Substitutions in an antibody Fv modelled against a ketosteroid isomerase-like protein

A proline in a loop just past the end of a helix marks this binding site, offering a rigid, nonpolar ring among charged and polar neighbours. The target is a ketosteroid isomerase-like protein from Pseudoteredinibacter, and the binder is an antibody Fv. All structures and binding outcomes here are predictions, with no affinity measurements behind them.

Target sequence: MTDVLIQTRLQLLKDFAQAWNDHDIDALMACMAEGCRFDSSAGADVFGKRAEGVEAVKASYEAIFTVFPDAKWNEDSHFVAGDRGVSEWRFTGTKADGSSVNLMGCDLFVFEGDKILVKDSYRKNPA

Starting Fv: VH: EVQLQQSGAELVKAGASVKLSCPASGLTSTVYLDHWVKQRPEQGLEWIGRIDSINRKTKFDPKFQGKATITADTSSNTAYLQLSSLTSEDTAVYYCARFVPGLIWYWGQGTTLTVSS VL: DIQMTQSSSSFSVSLGDRVTITCKATEDVSELVAWYQQKPGSAPRLLISGASILQTGVPSRFSGSGSGKDYTLSITSLQTEDVATYYCQQIFNGSGTFGGGTKLEIK

Predicted structure:
């Protein structure tokens, strides 16, 4: 794994986080590989709720902006190890009952070239 | 409290364009989506599209692509719907609706557009 | 695109009835469904958001439920002021698609 590819992937994660904070669906999808997958942090299955393919992933990202129009991923930090990567952040937003969400979380990534093939999301579960 | 005071009724000739406005008052948040909805006489609600307050990006129902343009002016806190190449099918009431955090919707009173031949 | 289908366009009902209006989405919309009441000459009134969250000032005889693709608005003990048209709306994919509406008429 070359230093150039590692730095490219690290910059990809930074750009992806910025796209999330800008609520920029086009920029988000430009980071995703063909055949991508998104496993959201909540759902009925052991992996949460799985979206497979560009259209399903795009719709699932749009749903997050619908639920949390004020969503922010704060104090994001990133690292890359080969074909894998991690983003850590503090998620904030307003829930449907008007109360605040303020939780640490992370994304586990699988890369394909200079794109994200898998985004696997986790959030802290308050007691 | 948020209030949407839509512009008054419009009578416009077929083939022309019209721009409807939705000024908002009472807003304390800069985060919202402004949606537009069409309702023809005796018909159901049709979603036209919306604009995001943060990034100004729009999304439209495919049937309104090329017909409708949605813009906003932050200095006046006003959303706009422009309709082009008007026909009798565009005769309807047009609602603006603001979606804010907490799954909350505020609706304007509607603007009646009549397209004459 | 996600389509919303309300199975009945109208119901003939009696005062005091329990009324159930259904809405089916073409895709799983993750409970991002709103229900509206509309009377002639008025803007739609939001009753329910998030499939089941009753809005302030809406009588408790209204309730919403559902998950996945299937959603329901229920009215217990129907009142005269409940005569209106009811719409569902999905907002899952960043749009706002409405169902075709269900009109309640008193017998």
């Amino acid at each position: 794994m070359t230093d150039v590819l590692i730095q490219t992937r690290l910059q990809l994660l930074k750009d992806f986080a910025q796209a999330w904070n800008d609520h920029d669906i086009d920029a988000l999808m430009a980071c995703m590989a063909e055949g991508c997958r998104f496993d959201s942090s909540a759902g009925a299955d052991v992996f949460g709720k799985r979206a497979e393919g560009v259209e399903a992933v795009k719709a699932s990202y749009e749903a997050i902006f619908t639920v949390f129009p004020d969503a922010k991923w704060n104090e994001d930090s990133h690292f890359v190890a080969g074909d894998r990567g991690v983003s850590e952040w503090r998620f904030t937003g307003t829930k449907a009952d008007g109360s605040s969400v303020n939780l640490m979380g992370c994304d586990l990534f699988v890369f394909e070239g200079d794109k994200i093939l898998v985004k696997d999301s986790y959030r802290k579960n308050p007691a | 409290e948020v209030q949407l005071q839509q512009s008054g009724a419009e009578l416009v000739k077929a083939g022309a364009s019209v721009k409807l406005s939705c000024p908002a008052s009472g807003l304390t948040s800069t985060v919202y989506l402004d949606h537009w909805v069409k309702q023809r006489p005796e018909q159901g609600l049709e979603w036209i599209g919306r604009i995001d307050s943060i990034n100004r990006k729009t999304k439209f129902d495919p049937k309104f692509q090329g017909k409708a343009t949605i813009t906003a002016d932050t200095s006046s806190n006003t959303a706009y719907l422009q309709l082009s190449s008007l026909t009798s099918e565009d005769t309807a009431v047009y609602y603006c609706a603001r979606f804010v955090p907490g799954l909350i919707w505020y609706w304007g009173q509607g603007t009646t557009l009549t397209v004459s031949s | 695109d996600i389509q919303m289908t309300q199975s009945s366009s109208s119901f003939s009902v009696s005062l005091g009835d329990r009324v159930t209006i259904t809405c089916k989405a073409t895709e799983d919309v993750s409970e991002l469904v709103a229900w509206y009441q509309q009377k002639p000459g008025s803007a739609p009134r939001l009753l329910i958001s998030g499939a089941s969250i009753l809005q302030t000032g809406v009588p408790s005889r209204f309730s919403g439920s559902g998950s996945g693709k299937d959603y329901t608005l229920s009215i217990t003990s129907l009142q005269t002021e409940d005569v209106a048209t009811y719409y569902c709306q999905q907002i899952f994919n960043g749009s706002g698609t409405f169902g075709g509406g269900t009109k309640l008429e008193i017998k």

Numbering is sequential along each chain. Binder residues are labelled heavy-chain or light-chain. In the starting model, the heavy chain covers the target's proline, Pro69, and reaches the regions around its His23 and Ala96. The light chain lies against the target helix carrying Ala59 to Val67 and extends to Lys49 on a strand. Each variant is built on the running best, initially the starting Fv.

The first variant has valine in place of heavy-chain Gly102, a CDR-H3 residue that only grazes the target's Thr94, Lys95 and Ala96. The prediction is a large regression from the running best. The complex can no longer be modelled reliably, and the substitution is dropped. A branched side chain may not fit here, or the loop may need a backbone shape that favors glycine.

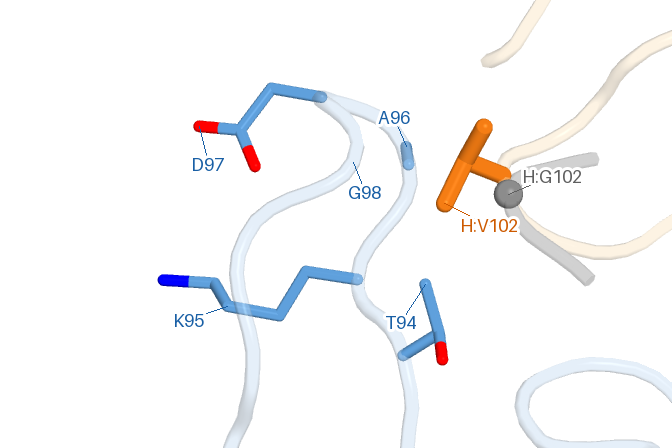
Valine in place of heavy-chain Gly102 near the target's Thr94, Lys95 and Ala96, with the old residue gray, the new one orange and target residues blue. In every panel, a dashed line is a polar contact in that particular model; only those that persist from model to model count as bonds in the text.

The next variant combines tyrosine in place of heavy-chain Gly102 with glutamine in place of heavy-chain Asn55, which hydrogen-bonds from CDR-H2 to the target backbone at Asp22 and His23. Together they lower predicted affinity sharply. No dependable binding mode emerges, and neither is kept. The loss of glycine could be enough, so the effect of the longer amide remains unknown.

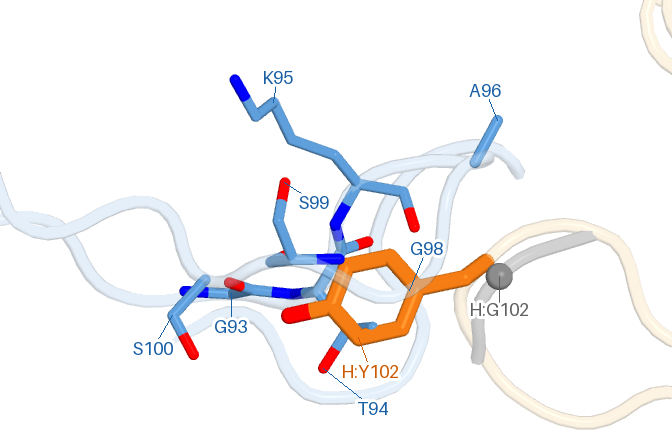
Tyrosine in place of heavy-chain Gly102, laid onto the earlier design's pose near the target's Thr94, Lys95 and Ala96.

Tyrosine in place of heavy-chain Asp52 alters a CDR-H2 position that has no lasting contact with the target. Next to the running best, this variant is predicted to bind better, and it is carried forward. The tyrosine rests against the target's His23 and Phe65 and hydrogen-bonds to His23 and the backbone of Pro69. Heavy-chain Leu33 also comes into contact with Pro69. A ring with a polar tip probably suits this partly aromatic, partly polar surface, which the short aspartate did not engage.

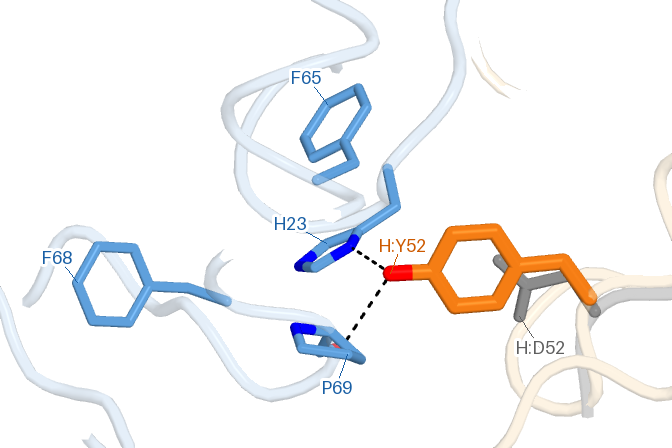
Tyrosine in place of heavy-chain Asp52, with the target's His23, Phe65, Phe68 and Pro69.

Aspartate in place of heavy-chain Gly102 puts a negative charge at the position skimming the target's Thr94, Lys95 and Ala96. The predicted binding outlook is strongly negative. The model finds no credible placement, despite the nearby lysine, and glycine stays. With nonpolar and acidic replacements both faring badly on their own, space or backbone geometry is a likelier constraint than polarity.

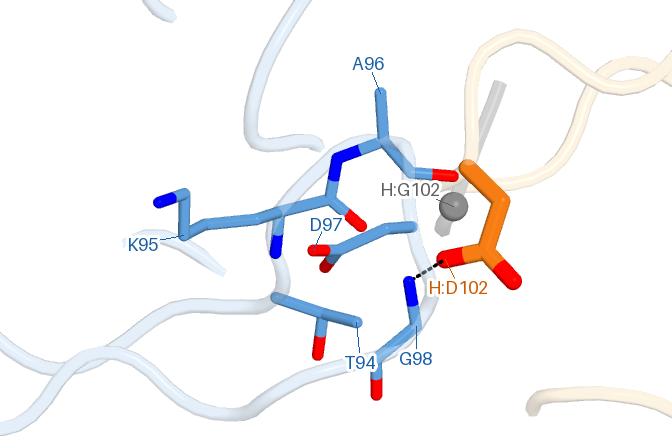
Aspartate in place of heavy-chain Gly102, with the target's Thr94 through Gly98.

Another variant has tyrosine in place of heavy-chain Val100, which brushes the target's Pro69, and phenylalanine in place of light-chain Leu32, which lies against the target's Ala63, Thr66 and Val67. With these substitutions, affinity is expected to decrease greatly. The binding mode becomes uncertain, and both are discarded. Either ring could crowd the interface, but their effects cannot be separated.

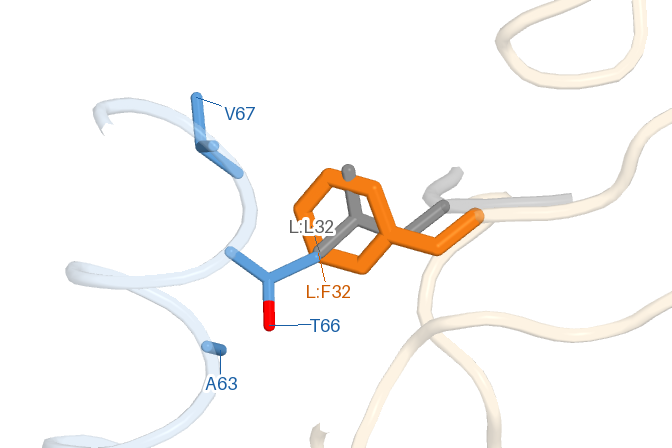
Phenylalanine in place of light-chain Leu32, with the target's Ala63, Thr66 and Val67.

Tyrosine in place of light-chain Ser30 changes a CDR-L1 residue that hydrogen-bonds to the target's Lys49. The computed result is a regression, and serine is retained. The ring lies against the lysine, but the hydrogen bond is gone. A short hydroxyl side chain appears to serve this charged partner better than added nonpolar contact.

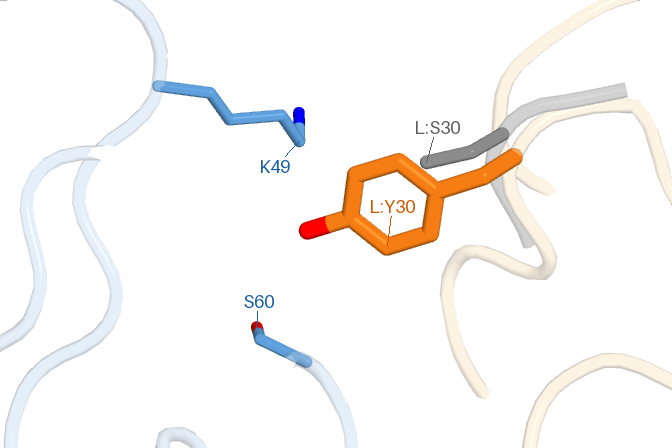
Tyrosine in place of light-chain Ser30, with the target's Lys49 and Ser60.

Histidine in place of heavy-chain Lys57 replaces the CDR-H2 residue that forms salt bridges with the target's Asp24 and Asp26. It leaves predicted affinity about unchanged, and the running best keeps its lysine. The histidine loses the salt bridges and makes only glancing contact with the target's Ile25. Those ion pairs may contribute little net energy, as is common where water competes for charged groups.

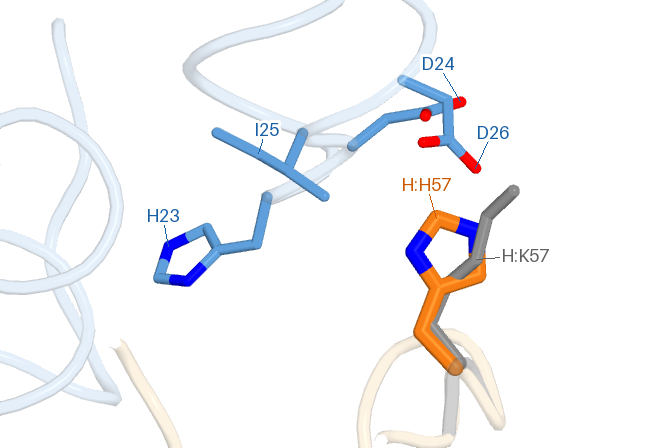
Histidine in place of heavy-chain Lys57, with the target's His23, Asp24, Ile25 and Asp26.

The following variant has asparagine in place of heavy-chain Phe99, which contacts the target's Thr66 and Pro69, and tyrosine in place of light-chain Leu32, which meets the target's Ala63, Thr66 and Val67. Compared with the running best, it is predicted to bind far worse. It yields no trustworthy complex and is set aside. Lost aromatic packing at one position and excess bulk at the other are both plausible causes.

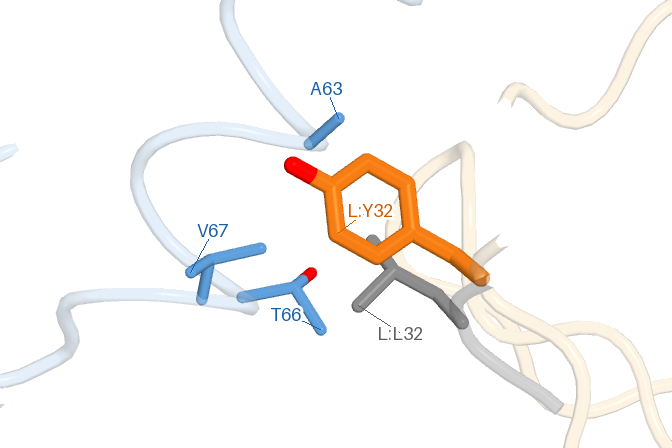
Tyrosine in place of light-chain Leu32, with the target's Ala63, Thr66 and Val67.

Serine in place of light-chain Leu32, made alone, puts a small polar group at the contact with the target's Ala63, Thr66 and Val67. The computed outlook for binding is strongly negative. The Fv has no well-defined position on the target, and leucine stays. Serine probably leaves this largely nonpolar helix face uncovered. The aromatic variants also hint at an upper size limit, although each carried a second substitution.

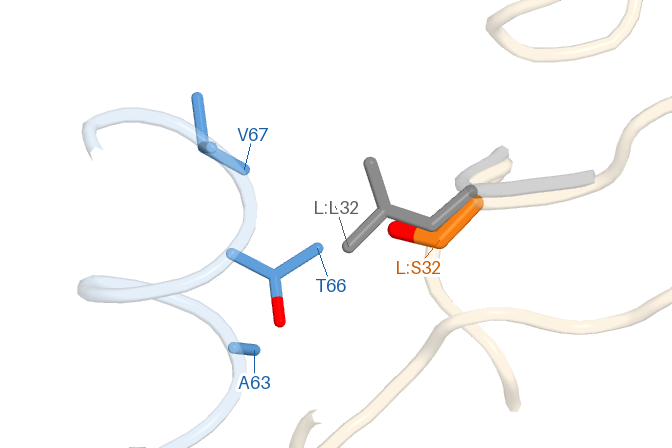
Serine in place of light-chain Leu32, laid onto the earlier design's pose beside the target's Ala63, Thr66 and Val67.

Leucine in place of light-chain Val29, which does not consistently touch the target, comes with aspartate in place of light-chain Asn93, a CDR-L3 residue in faint contact with the target's Ala59 and Glu62. With this pair, affinity is expected to increase, and both enter the running best. The aspartate settles against Ala59, while the leucine stays out of the interface. That modest change does not clearly explain the gain, and neither substitution can be credited alone.

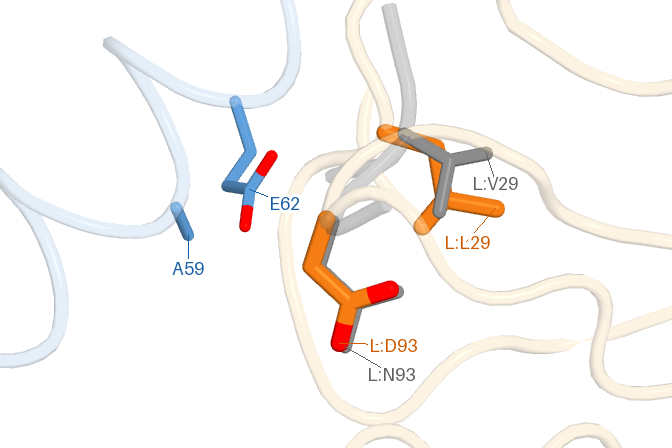
Aspartate in place of light-chain Asn93 and leucine in place of light-chain Val29, with the target's Ala59 and Glu62.

Leucine in place of heavy-chain Lys57 puts a nonpolar group at the position paired with the target's Asp24 and Asp26. The prediction is a large regression, and lysine is kept. The leucine touches Asp24 but cannot form salt bridges. Heavy-chain Arg50 also loses its salt bridge to the target's Glu62, and heavy-chain Tyr52 loses its hydrogen bonds to His23 and the Pro69 backbone. Since histidine was tolerated, the missing ion pairs at position 57 are unlikely to be the whole cause. A hydrophobic group against this acidic patch may unsettle the rest of CDR-H2.

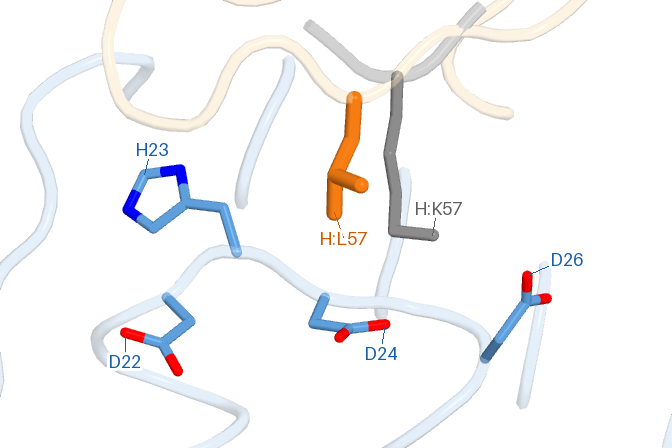
Leucine in place of heavy-chain Lys57, with the target's Asp22, His23, Asp24 and Asp26.

Threonine in place of heavy-chain Val31 modifies a CDR-H1 residue that rests against the target's Pro69 and Asp70. It lowers predicted affinity and is not adopted. The threonine keeps the Asp70 contact but loses the proline. Because the two side chains are similar in shape, the likely cost is the exchange of a methyl for a hydroxyl beside a nonpolar ring.

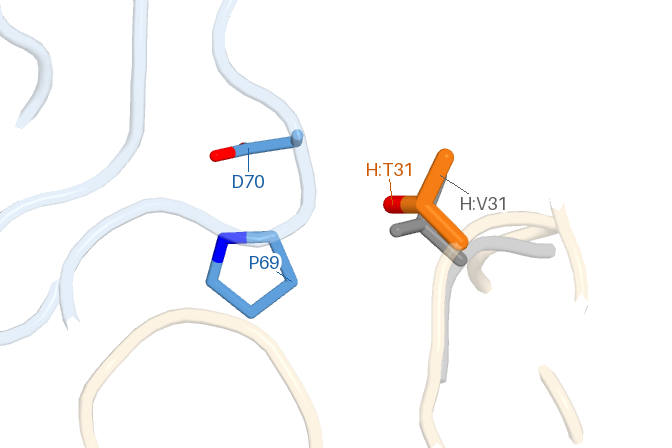
Threonine in place of heavy-chain Val31, with the target's Pro69 and Asp70.

Phenylalanine in place of heavy-chain Leu33 enlarges another CDR-H1 residue touching the target's Pro69. The variant is predicted to bind better than the running best and succeeds it. The ring retains Pro69 and also reaches the target's Phe65. Heavy-chain Phe99 gives up its contact with Pro69, and light-chain Leu32 its contact with Thr66. An aromatic surface spanning the proline and phenylalanine apparently outweighs those losses.

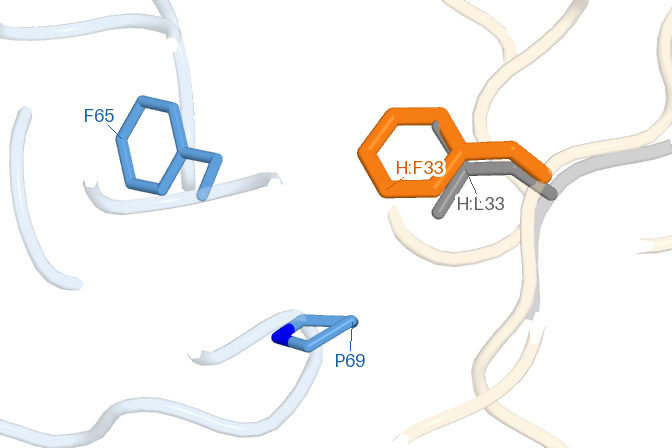
Phenylalanine in place of heavy-chain Leu33, with the target's Phe65 and Pro69.

The next variant restores aspartate in place of heavy-chain Tyr52, which engages the target's His23, Phe65 and Pro69, and asparagine in place of light-chain Asp93, which touches the target's Ala59. Its predicted binding outlook is strongly negative, and neither reversion is kept. The asparagine still meets Ala59, but the aspartate makes no lasting contact, and heavy-chain Phe33 loses Phe65. A salt bridge gained between heavy-chain Lys59 and the target's Glu62 does not compensate. Removal of the tyrosine is probably the main cause, given its earlier benefit in isolation.

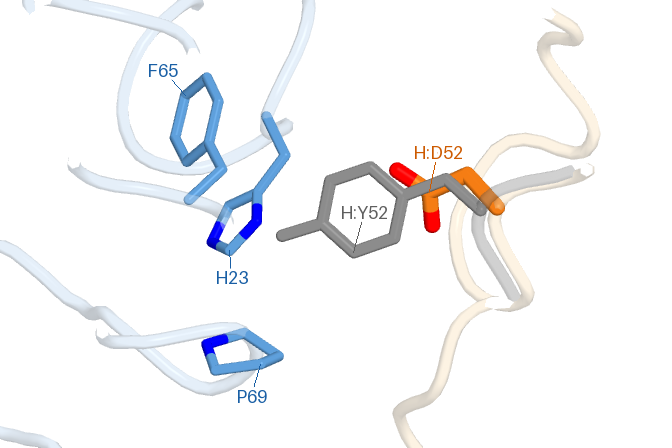
Aspartate in place of heavy-chain Tyr52, with the target's His23, Phe65 and Pro69.

Asparagine in place of heavy-chain Pro101 is combined with glutamine in place of light-chain Phe92. The proline contacts the target's Pro69, Asp70 and Thr94, while the phenylalanine covers its Ala59, Ser60 and Ala63 and forms a backbone-to-backbone hydrogen bond with Ala63. With these substitutions, affinity is expected to fall steeply. No reliable complex is obtained, and both original residues stay. Flexible amides probably replace these rings poorly, although the share of each is unknown.

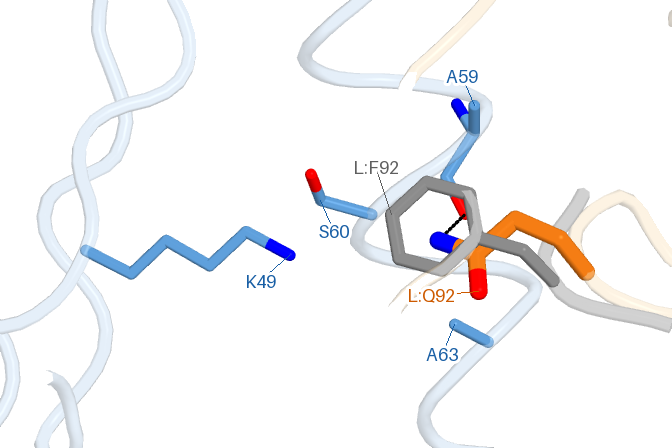
Glutamine in place of light-chain Phe92, with the target's Lys49, Ala59, Ser60 and Ala63.

Phenylalanine in place of heavy-chain Ser29 and glycine in place of heavy-chain Arg56 change CDR-H1 and CDR-H2 positions that lack persistent target contacts. The computed result is an improvement on the running best, and both are carried forward. Neither new residue engages the target, so contacts do not explain the gain. An effect on loop shape is possible, from either substitution or both.

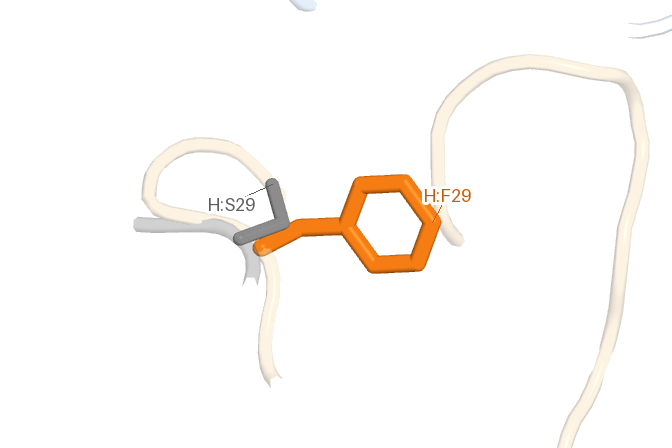
Phenylalanine in place of heavy-chain Ser29, with no target residue close enough to be drawn.

Tyrosine in place of heavy-chain Val31, which touches the target's Pro69 and Asp70, is paired with valine in place of light-chain Phe92, which covers the target's Ala59, Ser60 and Ala63. The pair lowers predicted affinity sharply and is discarded. The tyrosine keeps Pro69 and Asp70, but the valine only skims Ala59, Glu62 and Ala63, without the backbone hydrogen bond. Heavy-chain Tyr52 loses Phe65, light-chain Asp28 loses its backbone hydrogen bond with Lys49, and heavy-chain Lys59 replaces heavy-chain Arg50 as the partner of Glu62. The contacts point to the missing phenylalanine, though the tyrosine may contribute.

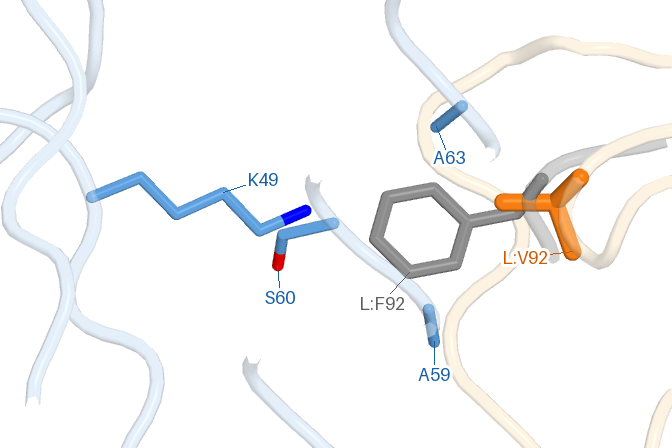
Valine in place of light-chain Phe92, with the target's Lys49, Ala59, Ser60 and Ala63.

The best design overall carries heavy-chain Phe29, Phe33, Tyr52 and Gly56 with light-chain Leu29 and Asp93. Its interface is modelled with confidence, and it is predicted to bind far better than the starting Fv.

Final Fv: VH: EVQLQQSGAELVKAGASVKLSCPASGLTFTVYFDHWVKQRPEQGLEWIGRIYSINGKTKFDPKFQGKATITADTSSNTAYLQLSSLTSEDTAVYYCARFVPGLIWYWGQGTTLTVSS VL: DIQMTQSSSSFSVSLGDRVTITCKATEDLSELVAWYQQKPGSAPRLLISGASILQTGVPSRFSGSGSGKDYTLSITSLQTEDVATYYCQQIFDGSGTFGGGTKLEIK

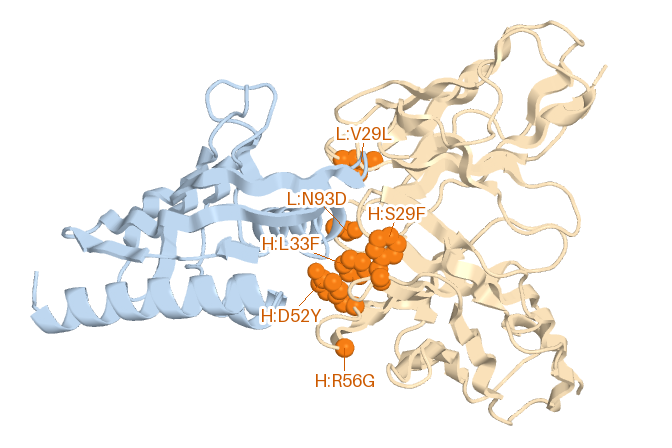
The whole final complex, with the target pale blue, the binder pale orange and side chains that differ from the start as orange spheres.

The predictions favor close nonpolar and aromatic coverage of the target's Pro69 and Phe65. Heavy-chain Val31 and Phe33 supply this around the proline, alongside heavy-chain Pro101, while heavy-chain Tyr52 adds a ring that also hydrogen-bonds to His23 and the Pro69 backbone. Along the target helix, they favor a medium aliphatic side chain at light-chain 32. The rings of light-chain Phe92 and heavy-chain Phe99 also appear worth keeping, though they and heavy-chain Pro101 were only changed in combinations.

At the charged edges, the predictions favor polar partners: serine at light-chain 30 for the target's Lys49, and lysine or histidine at heavy-chain 57 near its Asp24 and Asp26. They argue against replacing heavy-chain Gly102, placing a hydrophobic residue at heavy-chain 57, trading the light-chain Ser30 hydrogen bond for bulk, or putting small polar side chains at heavy-chain 31 and light-chain 32.